# Mutating a minibinder against a MalT-like TPR protein

The target is a MalT-like TPR region domain-containing protein from Asticcacaulis sp. AC402.

Target sequence: MVSSGKKLAESARSKRRSGDNPGAVTDYTRAEAAYTLEGDKGGRAYCLRHRGDILRELGQTTEGEIRLREAERLYRQLDDPLGLANTLRCLALMRDDIAATALWLEARLLYQSLGVEAGIAEADCHLVSHSRASE

Starting binder: MTSKELVEFIIEITESEDYKELTKLLKENGLEDLADIFYKTLKIMAAKNAKEDESDEELKILKKKIKDIVKYGKKYLKKFLKKGKKKKFDE

Computed backbone of the complex, before any changes:
Amino acid sequence: MVSSGKKLAESARSKRRSGDNPGAVTDYTRAEAAYTLEGDKGGRAYCLRHRGDILRELGQTTEGEIRLREAERLYRQLDDPLGLANTLRCLALMRDDIAATALWLEARLLYQSLGVEAGIAEADCHLVSHSRASE
Amino acid sequence: MTSKELVEFIIEITESEDYKELTKLLKENGLEDLADIFYKTLKIMAAKNAKEDESDEELKILKKKIKDIVKYGKKYLKKFLKKGKKKKFDE
Repeated sequence: MVSSGKKLAESARSKRRSGDNPGAVTDYTRAEAAYTLEGDKGGRAYCLRHRGDILRELGQTTEGEIRLREAERLYRQLDDPLGLANTLRCLALMRDDIAATALWLEARLLYQSLGVEAGIAEADCHLVSHSRASE
Repeated sequence: MTSKELVEFIIEITESEDYKELTKLLKENGLEDLADIFYKTLKIMAAKNAKEDESDEELKILKKKIKDIVKYGKKYLKKFLKKGKKKKFDE
């Protein structure tokens, strides 16, 4: 039986792919609430990460960061390095300071441990480019 | 941050056992470029902190973040790299 949280998250993902970001945020919010009632921390973290990333893309940086930080906390509790790496990447994209560098560094190590080549390449782009600019 | 503070930041991180184990693990597995990126990134973060004249509290937070990154990254790299070796890579 597909959970209420899962159904709503699938609806949110479909809306995001079709370009309906406000609708996607609404459905991820509903999904998060449903996952919370179901006791599904993984589903909640997933919804928070995607909500936060959409909010970042919409320029709502403060609200986006709040959601992404909660997703980070949950993924660390769950010992889920892929979810964590993806969340750290989203946080790093919000800024270009020392905090972003630290975020990319941790994501880089996690992506390496998982063999996620796209994540490795993206993190390296930010870390190597940052290194050259500082010299 | 002064030249002394920059040196102290780097030494505190690089002399830790977790950092030594991480770099050894990376080098032993052909990931020396990643070890180099990590070290260069530490220097850049220290230099940026010095230029921004960050508070002692902000420096303490950064040091703790880096130590946690090393510890957490080492944990997952140990798991992944040993698993890959047991499954044998195609050469």

Every structure and outcome here is a computer prediction, and none has been measured in a lab.

1. The first mutant is A50G+I69Y. Binder A50, in helix 3, has no stable target contact, while I69 in helix 4 rests against target A102 and E106. Computed binding drops sharply, and the starting design remains the current lead. The complex has no reliable pose to inspect. Tyrosine may be too bulky here, or glycine may loosen its helix; the pair cannot tell us which.

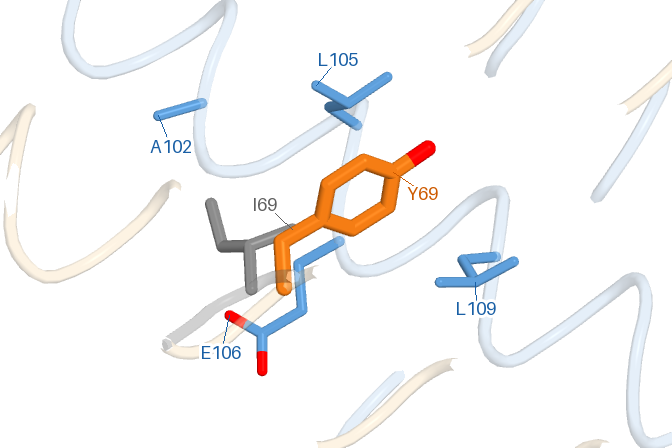
I69Y near target A102, L105, E106 and L109, with the old side chain gray, the new one orange and target residues blue. Throughout, dashed lines are the polar contacts of just the one model drawn; only those that persist from model to model count as bonds in the text.

2. K48E reverses a charge in binder helix 3, where the lysine lies against target I98 and hydrogen bonds to H130. The mutation is predicted to be neutral and is not kept. Glutamate makes the same contacts, suggesting that a long polar side chain can serve with either charge.

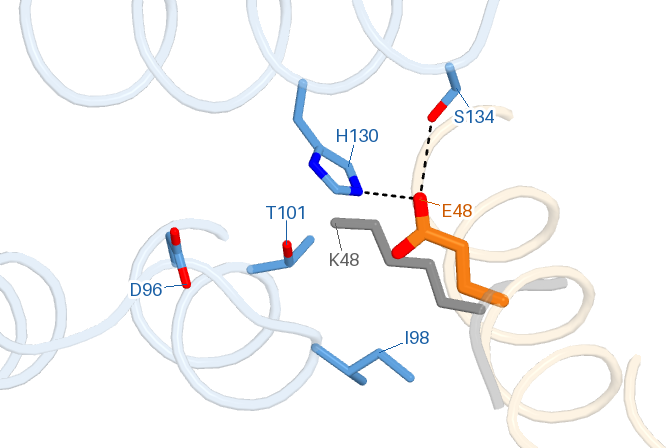
K48E with target D96, I98, T101, H130 and S134.

3. E52Q removes the charge from a binder loop residue that only grazes target I98. Predicted affinity is about the same, so the lead stands. Glutamine grazes I98 too, and the charge probably matters little at this fringe.

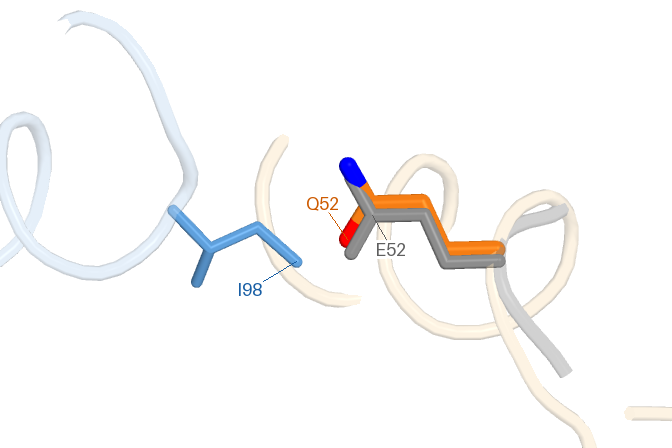
E52Q beside target I98.

4. F80Y adds a hydroxyl to a ring in binder helix 4 that sits against target S113 and L114. This is a better predicted binder and becomes the current lead. Tyrosine retains those contacts and also reaches target P81. Aromatic rings pair well with proline, so the extra packing is a plausible source of the gain.

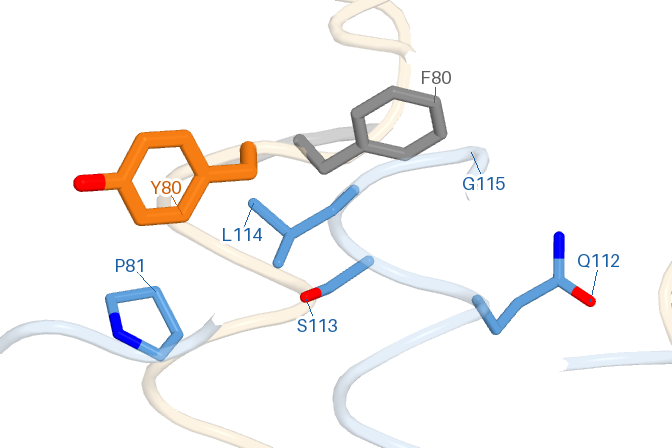
F80Y among target P81, Q112, S113, L114 and G115.

5. K85F puts an aromatic ring in the binder's tail loop, where the lysine makes no lasting contact with the target. Computed binding hardly moves, and the mutation is left behind. Phenylalanine finds no steady partner either, so its hydrophobic surface apparently goes unused.

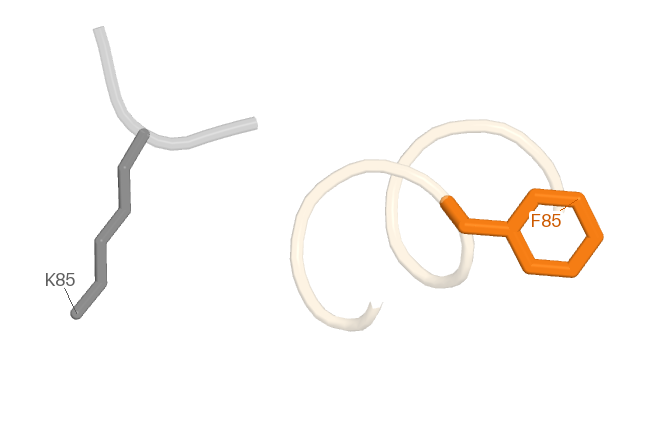
K85F, with the old binder laid onto the new pose and no target residue close enough to draw.

6. E52Q+K85T changes two binder loop residues: E52, which brushes target I98, and K85, which has no regular partner. The pair is predicted to be tolerated, with no gain to carry forward. Q52 drifts off I98, while T85 just skims target L114 and G115. Such glancing contacts seem to count for little.

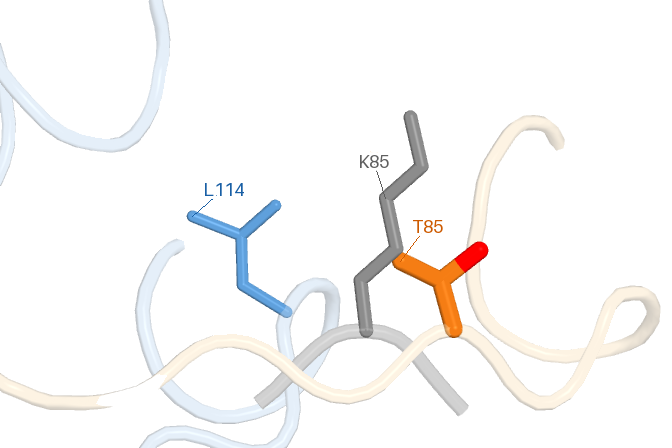
K85T near target L114.

7. In I37L+K65R, the helix 3 isoleucine starts out against target L127 and V128, and the helix 4 lysine is only just in reach of target A102. Predicted affinity is higher, and both mutations enter the current lead. L37 keeps L127 but lets go of V128. R65 forms a salt bridge with target E72 and lies along L103, though it also approaches the like-charged R76. Binder Y72 now meets R76 as well. The arginine's new contacts are an appealing explanation, but either mutation could be responsible.

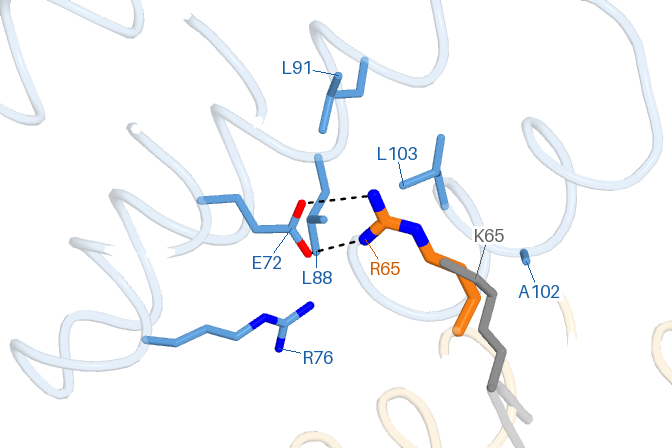
K65R with target E72, R76, L88, L91, A102 and L103.

8. Y76I+L81R alters the far end of binder helix 4. Y76 hydrogen bonds to target D79 and nestles against D79, P81 and L110, while L81 lightly touches target Q112 and S113. The combination is predicted to be severely damaging and is dropped. I76 holds only L110, and R81 has no steady partner. Binder K75 also loses its salt bridge to D79, and binder L34 and L77 slip off target L109 and Q112, respectively. Isoleucine has neither tyrosine's reach nor its hydroxyl, which may release the target's D79 loop, although L81R could share the blame.

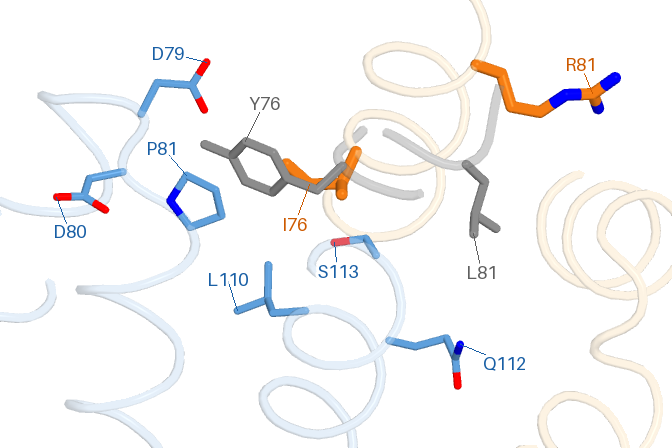
Y76I and L81R with target D79, D80, P81, L110, Q112 and S113.

9. K48E+L77Y pairs the charge reversal beside target I98 and H130 with a change in binder helix 4, where L77 contacts target Q112 and S113. Computed binding goes down, so the lead is unchanged. E48 preserves the lysine's contacts and adds a hydrogen bond to target S134. Y77 loses Q112, and binder M45 separates from I98. Since K48E alone was predicted to be neutral in an earlier background, suspicion falls on the tyrosine, which may fit poorly in the leucine's space.

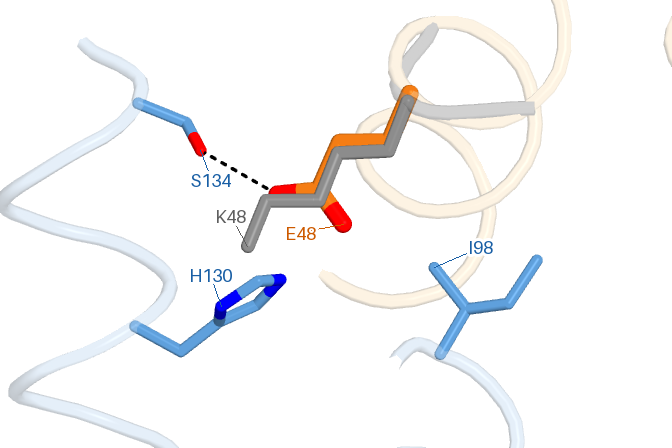
K48E with target I98, H130 and S134.

10. L31S shrinks a binder loop residue that leans on target Q112. The mutant is a poorer predicted binder and is set aside. Serine hydrogen bonds to Q112, but binder L77 loses its contact with that glutamine. New contacts elsewhere, including binder L26 with target L109 and a salt bridge from binder R65 to target E106, do not compensate. Covering Q112 with leucine seems to be worth more than the hydrogen bond.

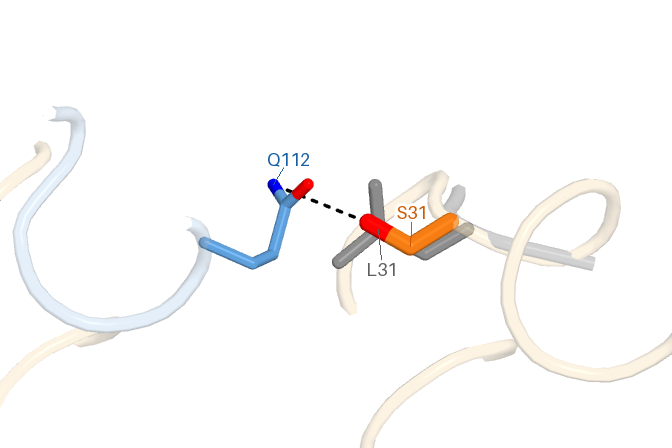
L31S beside target Q112.

11. Next comes L22F+Y76R. L22, in binder helix 2, is at the edge of target L109, and Y76 engages target D79, P81 and L110. The pair is predicted to be deleterious, and neither mutation is kept. F22 makes fuller contact with L109, but binder L34 loses it. Arginine might seem a natural partner for D79, yet R76 on the binder retains only L110. Isoleucine showed the same losses, which points to a need for tyrosine's ring and hydroxyl, though neither replacement is tested alone.

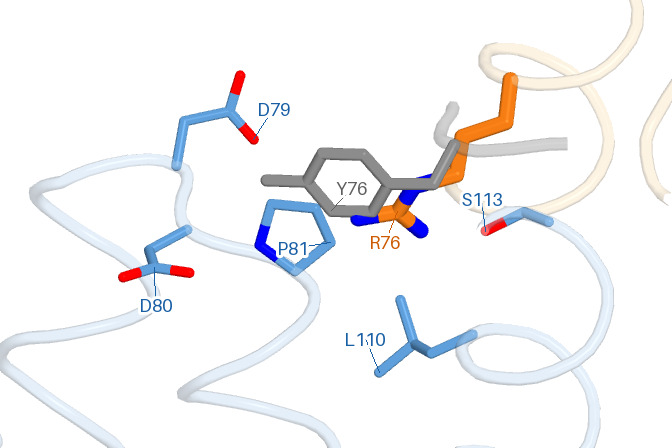
Y76R with target D79, D80, P81, L110 and S113.

12. L31V+K48H shortens both the binder's loop leucine at target Q112 and its helix 3 lysine at target I98 and H130. Predicted affinity is lower, and the lead stays. V31 scarcely reaches Q112, and binder L77 again comes away from it. H48 remains on I98 but lacks the H130 hydrogen bond. Either loss could matter, though the echo of L31S suggests that position 31 needs leucine's length.

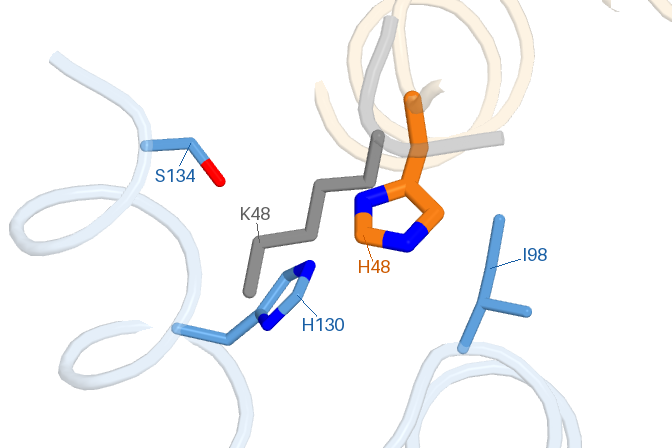
K48H with target I98, H130 and S134.

13. I69A trims a side chain in binder helix 4 that presses against target A102, L105 and E106. The mutation is predicted to be beneficial, giving a new current lead. Alanine gives up A102 but still touches L105 and E106. Binder L22 settles onto target L109, while binder R65 moves near the like-charged target R69. A small residue may let the helices seat more comfortably, and alanine also favors helix formation. Crowding here would fit the result for A50G+I69Y too.

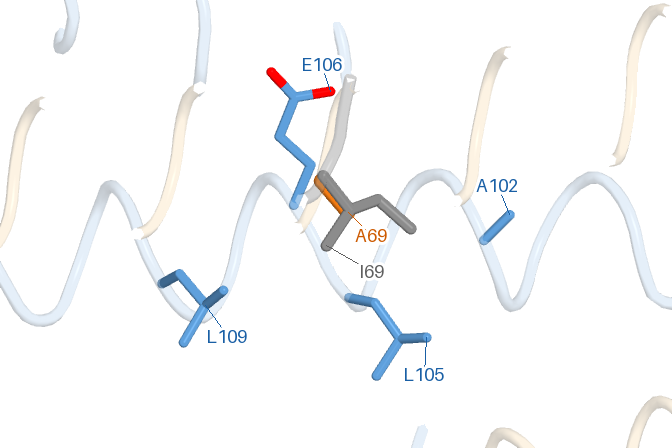
I69A facing target A102, L105, E106 and L109.

14. R65K+A69I restores two starting residues in binder helix 4. R65 bridges to target E72 and touches L103, close to the target's R69 and R76, while A69 meets target L105 and E106. Computed binding falls, so the lead keeps R65 and A69. K65 trades E72 for a salt bridge to E106 and leaves L103, and I69 contacts A102 in place of L105. Binder L22 and D68 lose their packing with target L109 and R76, respectively. Undoing I69A could explain the decline, so arginine's own contribution remains uncertain.

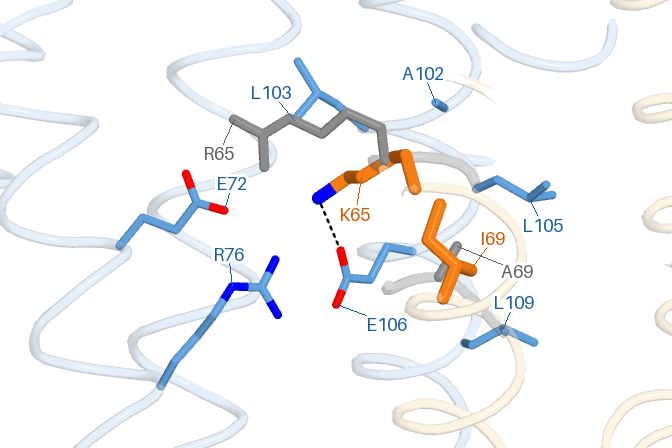
R65K and A69I with target E72, R76, A102, L103, L105, E106 and L109.

15. E52Q+E54Y removes two negative charges from the loop between binder helices 3 and 4. E52 has no consistent contact in this lead, and E54 grazes target I98. Predicted affinity is essentially unchanged, and the pair is not adopted. Q52 stays clear of the target, while Y54 settles against I98 as binder K48 leaves it. One contact may simply be replacing another.

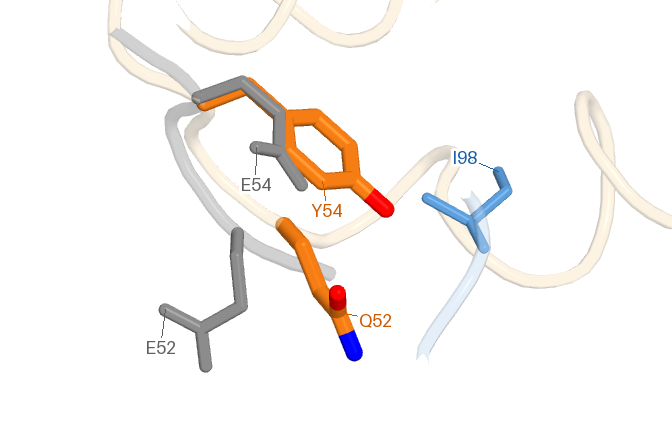
E54Y and E52Q near target I98.

16. N49A shortens a residue in binder helix 3 that rests on target I98. It is predicted to be neutral, and the lead keeps its asparagine. Alanine makes only faint contact with I98, suggesting that this bit of packing is dispensable.

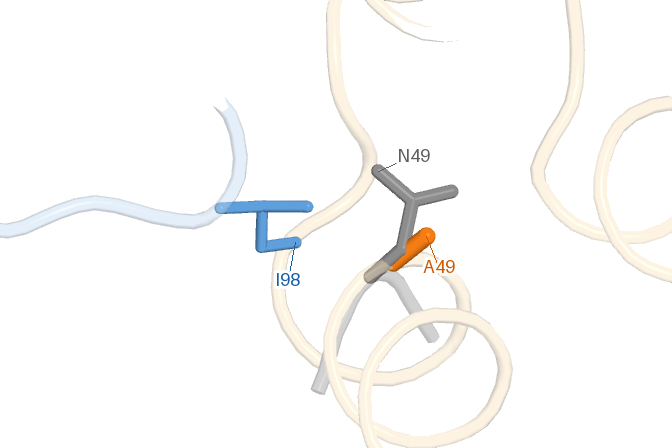
N49A beside target I98.

The best design overall is mutant 13, carrying I37L+K65R+I69A+F80Y. It is a far better predicted binder than the starting design, and its interface is modelled with confidence.

Final binder: MTSKELVEFIIEITESEDYKELTKLLKENGLEDLADLFYKTLKIMAAKNAKEDESDEELKILKKRIKDAVKYGKKYLKKYLKKGKKKKFDE

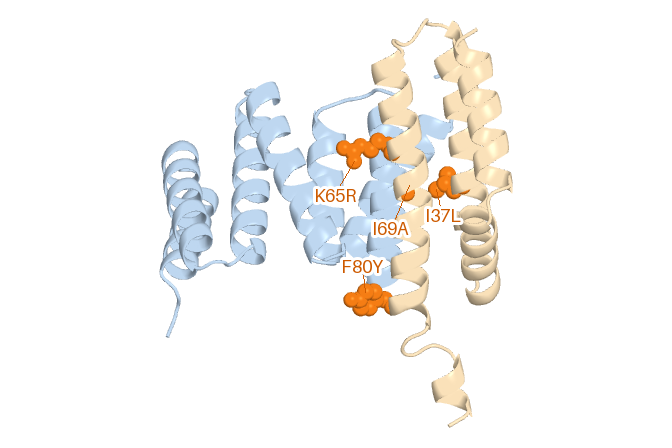
The final complex, with the target pale blue, the binder pale orange and side chains that differ from the start as orange spheres.

For this target, the predictions favor a hydrophobic face built mainly from binder helices 3 and 4. Binder L34, F38 and T41, helped by L22 and L26, cover the target's L105 and L109 patch, while L37 meets target L127 and M45 meets T101 and A102. Most of these positions were never varied, so the case for them rests on modelled contacts.

The mutants point to a small residue at binder position 69, facing target L105 and E106, and to leucines at 31 and 77 around target Q112. Tyrosine is favored at binder 80, where it reaches target P81, and appears important at 76, where it hydrogen bonds to target D79 alongside salt bridges from binder K75 and K79. Arginine at binder 65 suits target E72 and L103, though its benefit is never separated from I37L. Binder position 48 accepts lysine or glutamate, both able to hydrogen bond to target H130.

The predictions argue against bulk at binder 69, shorter side chains at 31 and, more tentatively, tyrosine at 77 or replacing Y76. The changes tried at binder 49, 52, 54 and 85 offer little either way.